# Reading the interface between a minibinder and toxin RelG

The target, bacterial toxin RelG: MEVTYRFLVPEPVARKIAAYDKSVRKMLEKYIQKHLVDAEDPRVFGKALKYQHIGLWRYRVGDYRLLVEINDHQLVIIAVDFAHRSEIYK

The starting design, an 89-residue minibinder: MIKEVEAEVKVDGEIKNVKVVYDTDTDKVDIYVNGKKVKAKLILPEKPGVRLYLIEVETKKGKPYLWKILFIDKNGNIDPPGQLFYALR

Predicted starting complex, target first:
């Protein structure tokens, strides 16, 4: 049985993604499709965070970092933030 | 002048044709999915030339809301539609 996640984006994160240059947006889009949506296990390419960020997963997308929550019950991956590695966690 | 682009994207397991039509004279954008014009709400632009739309798309699983990010350069040229993201509302 194939398990497929939906990638959900809250409005604040969508606005932030829209503000990045086209090349950054296209890179993120391809990454999400290949490594999260089309992946059998979305966690394989991510890193589980600890301490004050426990429950979040981090992905490296070039010089940027994608933070998500993963809900296996609802089969959704929720974007928490997408930012340059120097700006993430703010 | 009318500018348009289109691409295929997957929504709820279904391949959809997404076409964006931009009228440079009126500044009007229309968005079509499989030939049918969809309800689209423009969210305020975050930077010049970029528009974020919330669109409602009919699928086998209902009428989900999706984000469509659109870039229109100074000549009215539109980037091809990219993958749509589901909107968490």
């Amino acid at each position: 049985m194939e398990v497929t996640y939906r990638f959900l984006v809250p409005e604040p994160v969508a606005r932030k993604i829209a503000a990045y240059d086209k090349s950054v947006r296209k890179m993120l889009e391809k990454y999400i499709q290949k490594h999260l949506v089309d992946a059998e296990d979305p966690r394989v390419f991510g890193k589980a965070l600890k301490y004050q960020h426990i429950g979040l997963w981090r992905y490296r997308v070039g010089d940027y970092r994608l933070l998500v929550e993963i809900n296996d019950h609802q089969l959704v991956i929720i974007a928490v933030d997408f930012a340059h590695r120097s700006e993430i966690y703010k | 002048m009318i500018k348009e682009v289109e691409a295929e994207v997957k929504v709820d397991g279904e391949i959809k044709n997404v076409k964006v039509v931009y009228d440079t004279d009126t500044d009007k954008v229309d968005i079509y999915v499989n030939g049918k014009k969809v309800k689209a709400k423009l969210i305020l632009p975050e930077k010049p030339g970029v528009r974020l739309y919330l669109i409602e798309v009919e699928t086998k699983k209902g009428k989900p809301y999706l984000w469509k990010i659109l870039f229109i350069d100074k000549n009215g040229n539109i980037d091809p539609p990219g993958q749509l993201f589901y909107a968490l509302r």

The site on RelG combines a strand with a helical surface. The target strand from Arg6 to Val9 offers backbone hydrogen bonds, with Pro10 and Ile78 nearby. The helices supply small or hydrophobic side chains, including Ala14, Ile17, Ala18 and Ile32, among the charges of Glu11, Arg15, Lys22, Arg25 and Glu29. The starting binder meets this surface with its fifth, sixth and seventh strands and several loops.

All structures and binding outcomes described here come from computation, and none has been measured. Each variant is made from the running best, initially the starting design, and is compared with it.

## 1. E46V

E46V ranks far worse than the starting design. The binder's loop residue Glu46 lies against target Arg15 and forms a salt bridge with it. With valine there, the binder cannot be placed reliably on RelG. A short, nonpolar side chain cannot pair with arginine's charge, which may explain the loss. Glu46 stays.

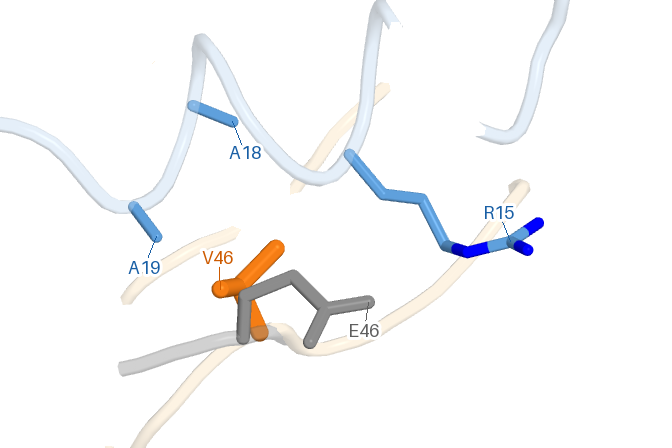
E46V is shown near target Arg15, Ala18 and Ala19, with the old side chain in gray, the new one in orange and target residues in blue. Each close-up shows one of several predicted models, with close polar atoms joined by dashes; the discussion ignores those that don't recur across predictions.

## 2. Q83F

Q83F is predicted to improve binding. Gln83, in a binder loop, only grazes target Glu29 and Gln33, whereas phenylalanine rests against both and also reaches Ile32. The ring probably helps by covering that hydrophobic side chain and the carbon stems of its polar neighbors. This variant becomes the running best.

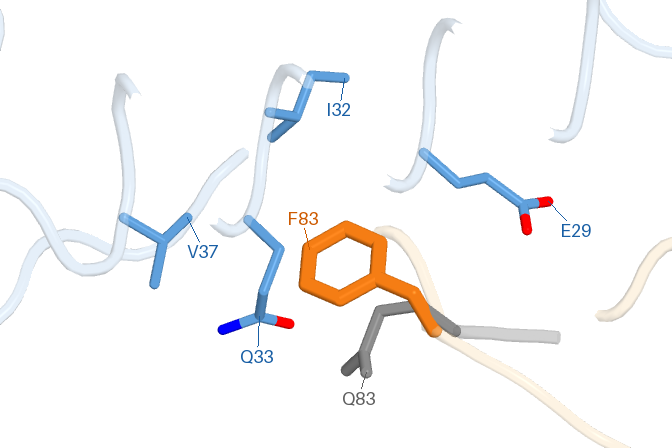
Q83F is shown with target Glu29, Ile32, Gln33 and Val37.

## 3. F85I

F85I ranks worse and is set aside. From the binder's seventh strand, Phe85 spans target Phe7, Val9, Ile17, Glu29 and Ile32. Isoleucine keeps only Val9, and the binder's Phe83 also loses touch with target Ile32 and Gln33. Being hydrophobic seems insufficient here: a shorter side chain that branches close to the backbone may lack the reach.

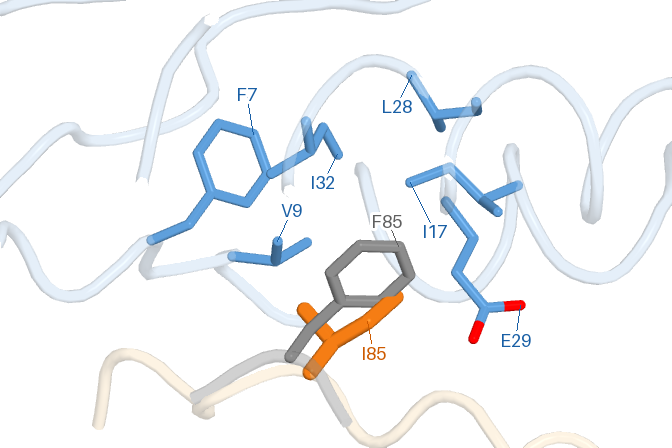
F85I is shown among target Phe7, Val9, Ile17, Leu28, Glu29 and Ile32.

## 4. L88R

L88R leaves predicted binding about the same. In the binder's final loop, Leu88 touches target Leu8 and Pro10 and makes a backbone hydrogen bond with Val9. Arginine keeps that bond and the Pro10 contact while trading Leu8 for target Ile78. Its long carbon stem plausibly stands in for leucine. The running best retains Leu88.

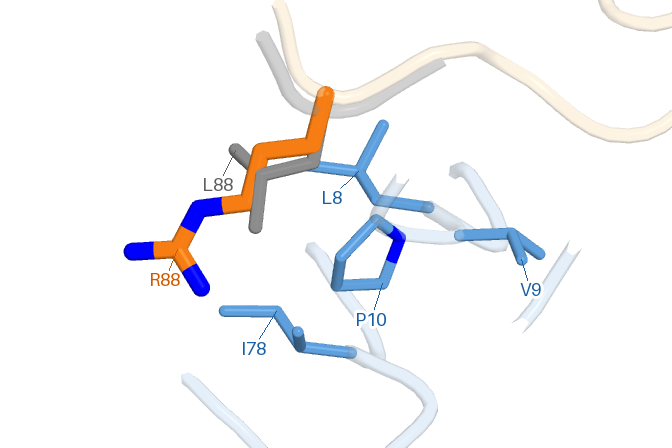
L88R appears beside target Leu8, Val9, Pro10 and Ile78.

## 5. I69N

I69N is predicted to impair binding severely. Ile69, on the binder's sixth strand, sits against target Ala18 and Arg25. The variant yields no dependable model of the complex, so its contacts are unknown. A likely difficulty is that asparagine's amide would give up water to face a methyl group and an arginine stem. Ile69 is kept.

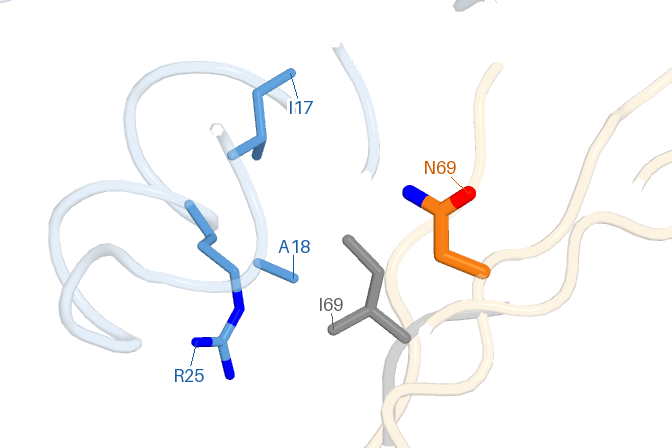
I69N is shown with target Ile17, Ala18 and Arg25.

## 6. W67K

With W67K, the design ranks far worse. Trp67, also on the binder's sixth strand, covers target Val9, Glu11 and Ala14 and hydrogen-bonds to the Val9 backbone. Lysine leaves the binder's position uncertain, presumably because a flexible, charged chain cannot replace a broad ring that holds its hydrogen-bond donor in a fixed direction. The mutation is dropped.

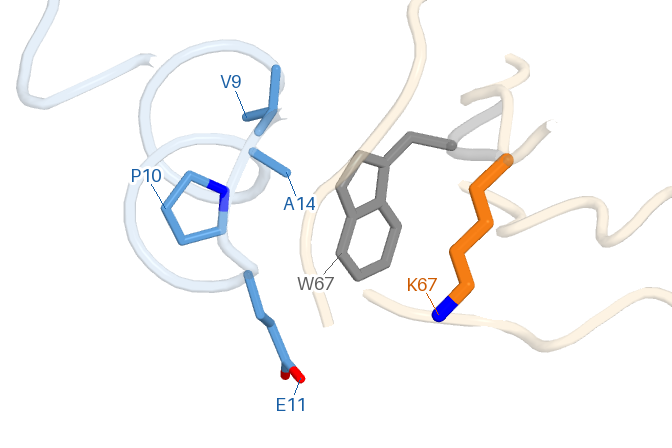
W67K is laid onto the earlier design's pose, beside target Val9, Pro10, Glu11 and Ala14.

## 7. D79W

D79W ranks far worse than the running best. The binder's loop residue Asp79 leans on target Lys22 and makes a salt bridge to it. No trustworthy arrangement emerges for the tryptophan variant. The mutation both removes a complementary charge and adds considerable bulk, and either could be responsible. Asp79 remains.

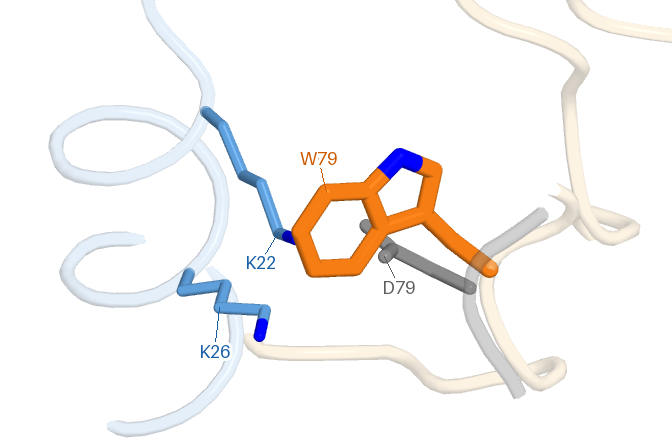
D79W is overlaid on the earlier design's pose, with target Lys22 and Lys26.

## 8. F85Y

F85Y makes little difference to the ranking. Tyrosine preserves the binder ring's contacts with target Phe7, Val9, Ile17 and Ile32, losing only Glu29. The added hydroxyl appears tolerable, perhaps because the hydrophobic patch stays covered. It brings no evident gain, so Phe85 stays.

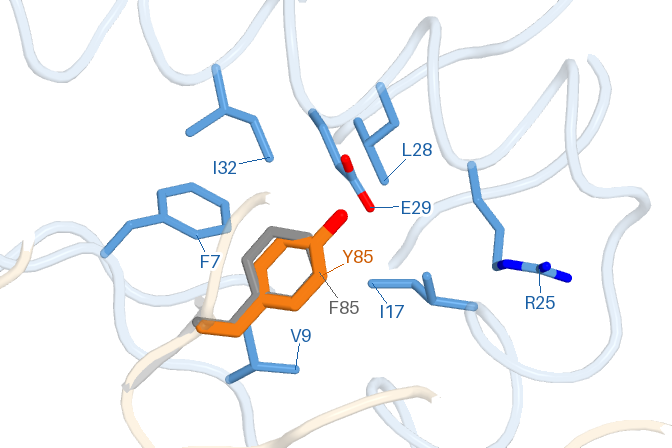
F85Y is shown among target Phe7, Val9, Ile17, Arg25, Leu28, Glu29 and Ile32.

## 9. D12W

D12W is predicted to impair binding greatly. Asp12, in a binder loop, forms a salt bridge with target Arg6, while tryptophan merely rests against it. Other contacts disappear too: binder Phe83 with target Gln33, binder Tyr86 with target Arg6, and the backbone bond from binder Leu88 to target Val9. Replacing a polar interaction with bulk seems to unsettle the wider interface. Asp12 is retained.

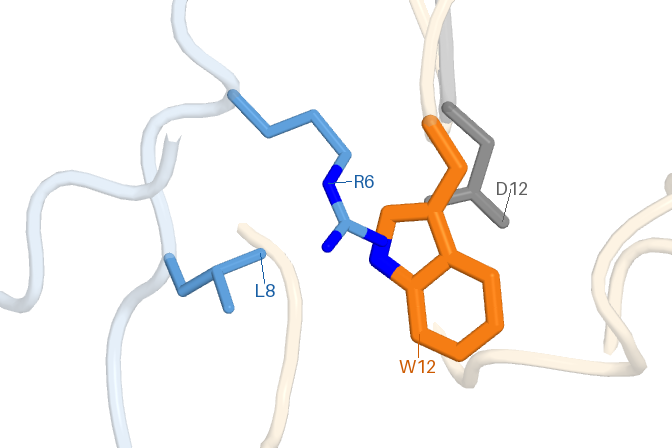
D12W is shown with target Arg6 and Leu8, the old binder laid onto the new pose.

## 10. L88W

L88W ranks worse and is not carried forward. Tryptophan keeps the binder's contacts with target Leu8 and Pro10, preserves the backbone bond to Val9, and adds Ile78. These contacts do not explain the decline, a reminder that touching more of the target need not improve a prediction.

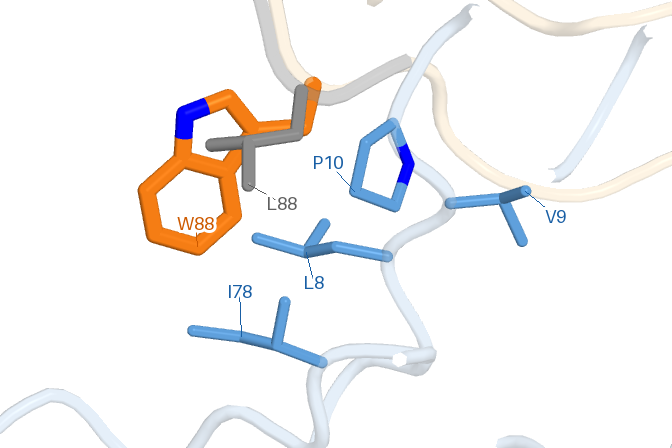
L88W appears with target Leu8, Val9, Pro10 and Ile78.

## 11. F83R

F83R is predicted to impair binding sharply. The binder gives up the ring that lies across target Glu29, Ile32 and Gln33, and the complex can no longer be modelled with confidence. Arginine might look like a partner for Glu29, but the result suggests that nonpolar coverage matters more here. Phe83 stays.

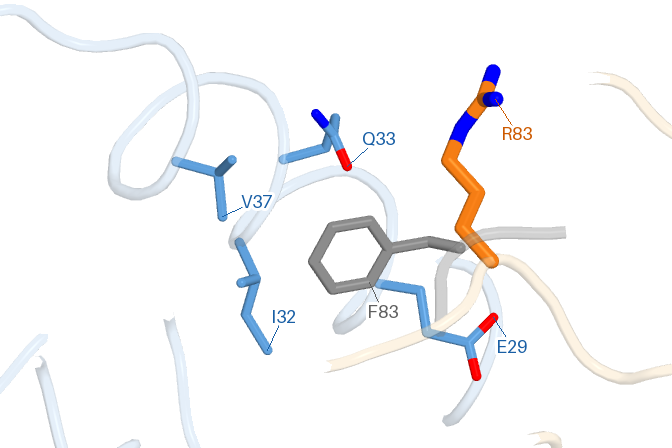
F83R is shown beside target Glu29, Ile32, Gln33 and Val37.

## 12. Y86W

The Y86W variant ranks worse. On the binder's seventh strand, Tyr86 pairs its backbone with target Phe7 and Val9 and lies along Arg6, Phe7 and Leu8. Tryptophan preserves the hydrogen bonds but loses the packing against Phe7, so the larger ring may fit less closely. A new salt bridge from binder Lys10 to target Asp38 evidently does not compensate, and Tyr86 is kept.

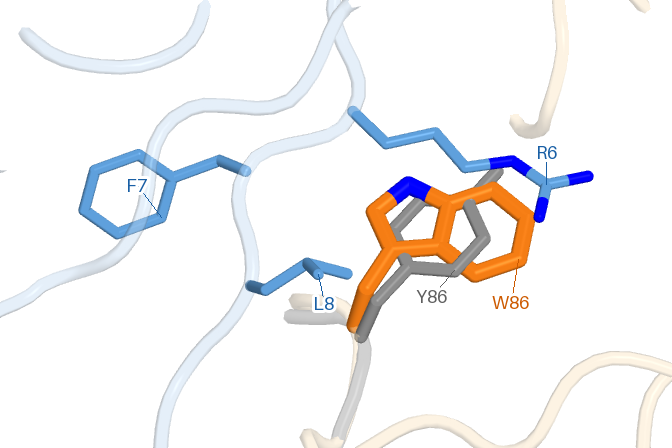
Y86W is shown with target Arg6, Phe7 and Leu8.

## 13. I69K

I69K ranks far worse, leaving the running best unchanged. Where binder Ile69 fits against target Ala18 and Arg25, lysine gives no reliable placement. Its positive charge could be unwelcome near Arg25, but neutral asparagine also fares badly, so the loss of nonpolar packing is the simpler shared explanation.

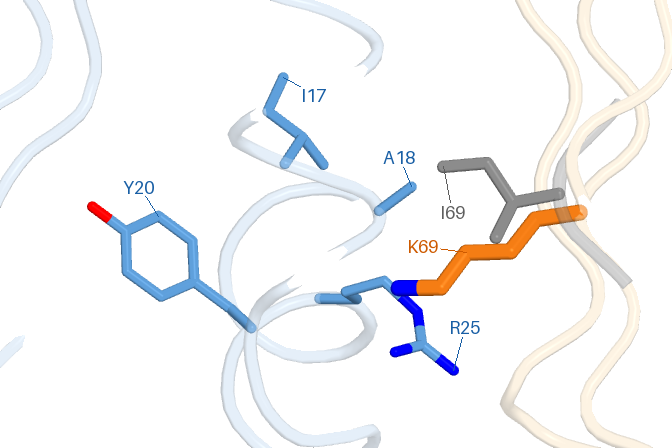
I69K is laid onto the earlier design's pose, near target Ile17, Ala18, Tyr20 and Arg25.

## 14. F71D

F71D is predicted to improve binding. Phe71, on the binder's sixth strand, hardly reaches target Arg25. Aspartate forms a salt bridge with that arginine and also contacts target Lys22, although binder Phe85 loses its contact with target Ile17. A negative charge probably suits this basic patch better than an underused ring. F71D joins Q83F in the running best.

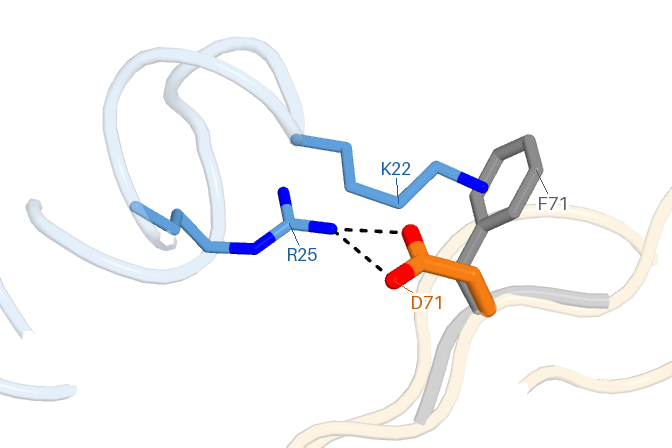
F71D is shown with target Lys22 and Arg25.

## 15. A87L

A87L ranks worse. Ala87, on the binder's seventh strand, just brushes target Val9, and leucine makes only glancing contact with Leu8 and Val9. Elsewhere, binder Asp79 gains a salt bridge to target Lys26 while binder Phe85 loses target Glu29. The extra bulk may shift the binder, though the contacts give no clear cause. Ala87 remains.

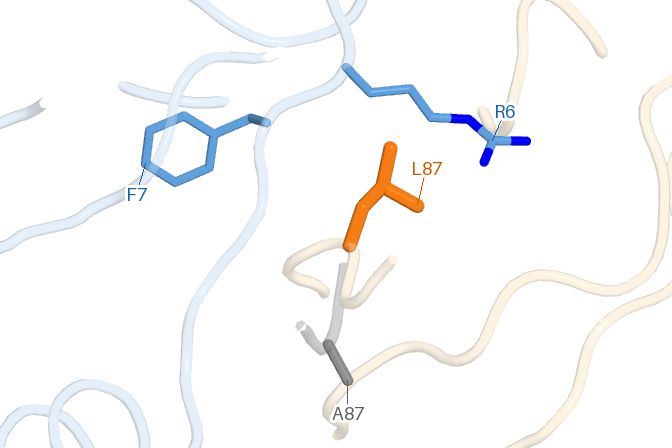
A87L is shown near target Arg6 and Phe7, with the old binder laid onto the new pose.

## 16. F85M

F85M ranks about level with the running best. Binder Phe85 now touches target Phe7, Val9, Glu29 and Ile32, whereas methionine touches Val9 and Ile17. An aromatic ring therefore seems dispensable. Methionine's long, flexible chain may reach into the hydrophobic patch in a way that isoleucine cannot. Phe85 is retained.

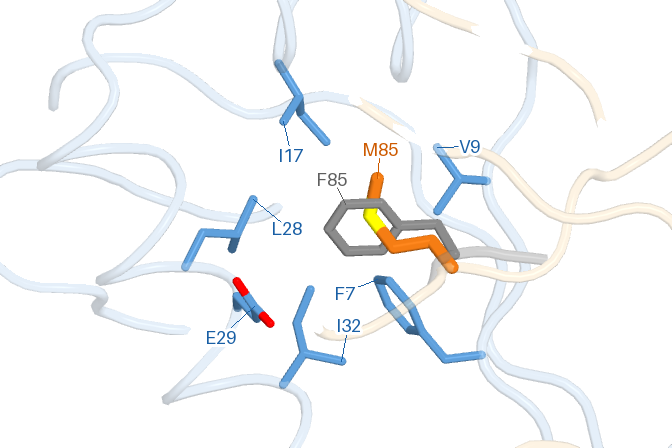
F85M appears among target Phe7, Val9, Ile17, Leu28, Glu29 and Ile32.

## 17. L44P

L44P ranks better and becomes part of the running best. The binder's loop residue Leu44 lies against target Arg15, while proline scarcely touches it, so direct contact does not explain the gain. Proline restricts backbone motion and might hold the loop in a favorable shape, but that is only an inference.

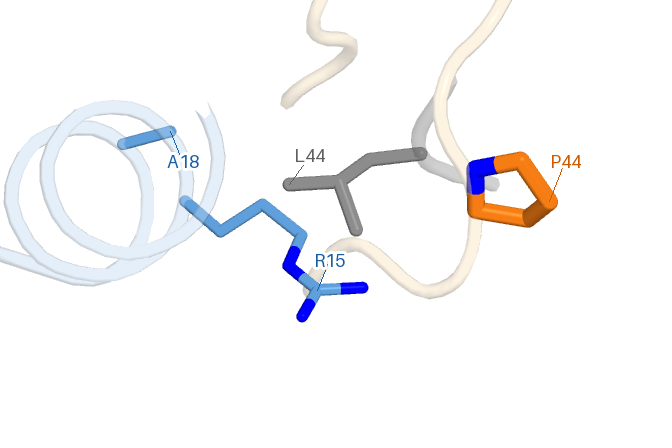
L44P is shown near target Arg15 and Ala18.

## 18. L88K

Predicted binding is essentially unchanged by L88K. Lysine maintains the binder's backbone bond to target Val9 and its contacts with Leu8 and Pro10, and adds Ile78. As with arginine, a flexible carbon stem seems able to do leucine's job, perhaps leaving the charge in water. Leu88 stays.

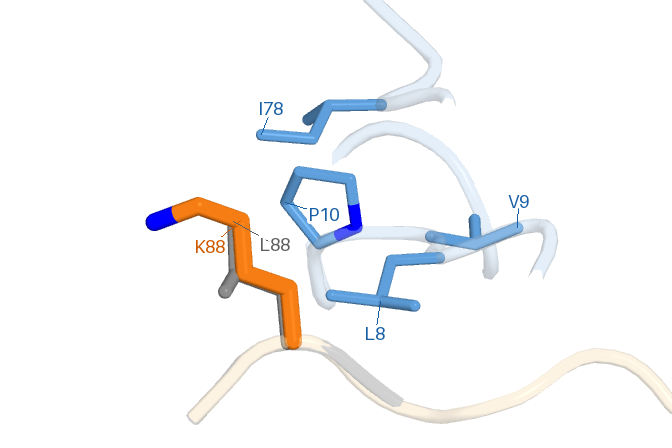
L88K is shown beside target Leu8, Val9, Pro10 and Ile78.

## 19. D12Y

D12Y ranks about the same, so Asp12 is kept. Tyrosine replaces the binder's salt bridge to target Arg6 with a hydrogen bond and packing against the same residue. Set beside tryptophan, which offers packing alone, this suggests that a polar link to Arg6 matters but need not involve a negative charge.

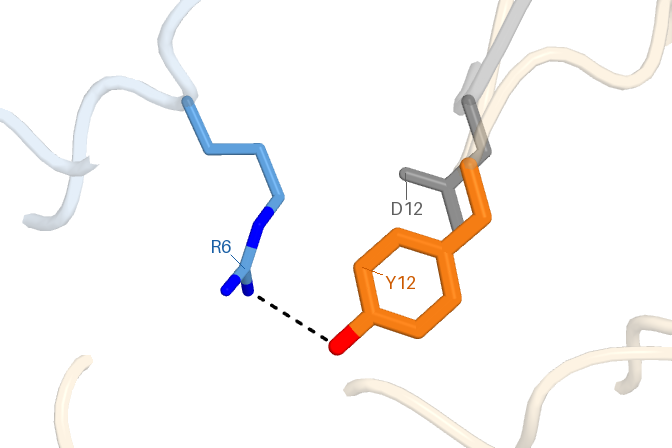
D12Y is shown with target Arg6.

## The best design and what RelG asks of a binder

The best design overall carries L44P/F71D/Q83F. It ranks far better than the start, and its interface is predicted with confidence.

Its sequence: MIKEVEAEVKVDGEIKNVKVVYDTDTDKVDIYVNGKKVKAKLIPPEKPGVRLYLIEVETKKGKPYLWKILDIDKNGNIDPPGFLFYALR

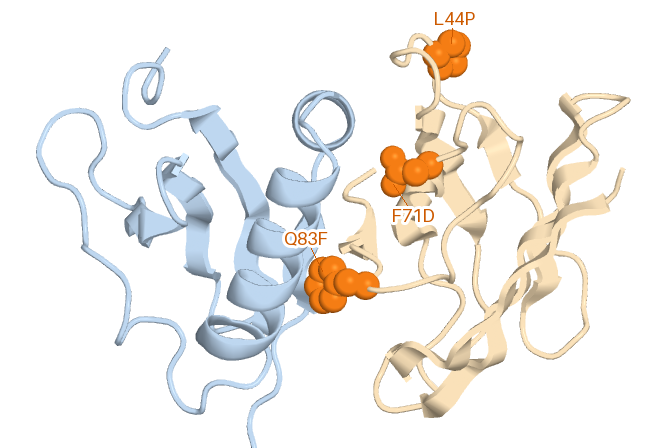
The final complex shows the target in pale blue and the binder in pale orange, with side chains that differ from the start as orange spheres.

The predictions favor a binder that pairs with RelG's strand and covers the nonpolar surface beside it. Binder Tyr86 and Leu88 supply backbone hydrogen bonds, and Trp67 combines broad packing with its own bond to target Val9. Binder position 69 favors a nonpolar side chain such as isoleucine against target Ala18 and Arg25, and position 83 favors phenylalanine over target Ile32. Binder position 85 appears to need hydrophobic reach, which phenylalanine, tyrosine or methionine can provide. Position 88 is more permissive, accepting leucine, arginine or lysine.

Around this center, the predictions favor acidic partners for RelG's basic residues: binder Asp71 for target Arg25, binder Asp79 for target Lys22, and binder Asp12, or a hydrogen-bonding tyrosine, for target Arg6. In the binder loop near target Arg15, proline is preferred to leucine at 44. Glutamate is strongly preferred to valine at 46 in the starting design, although its salt bridge is not among the final contacts, where binder Ile43 and Leu52 lie against Arg15.

The predictions argue against asparagine or lysine at binder position 69, positive charges in place of the rings at 67 and 83, and a short, branched side chain at 85. They also discourage bulk for its own sake, since tryptophan at binder position 12, 79, 86 or 88 and leucine at 87 are all predicted to impair binding.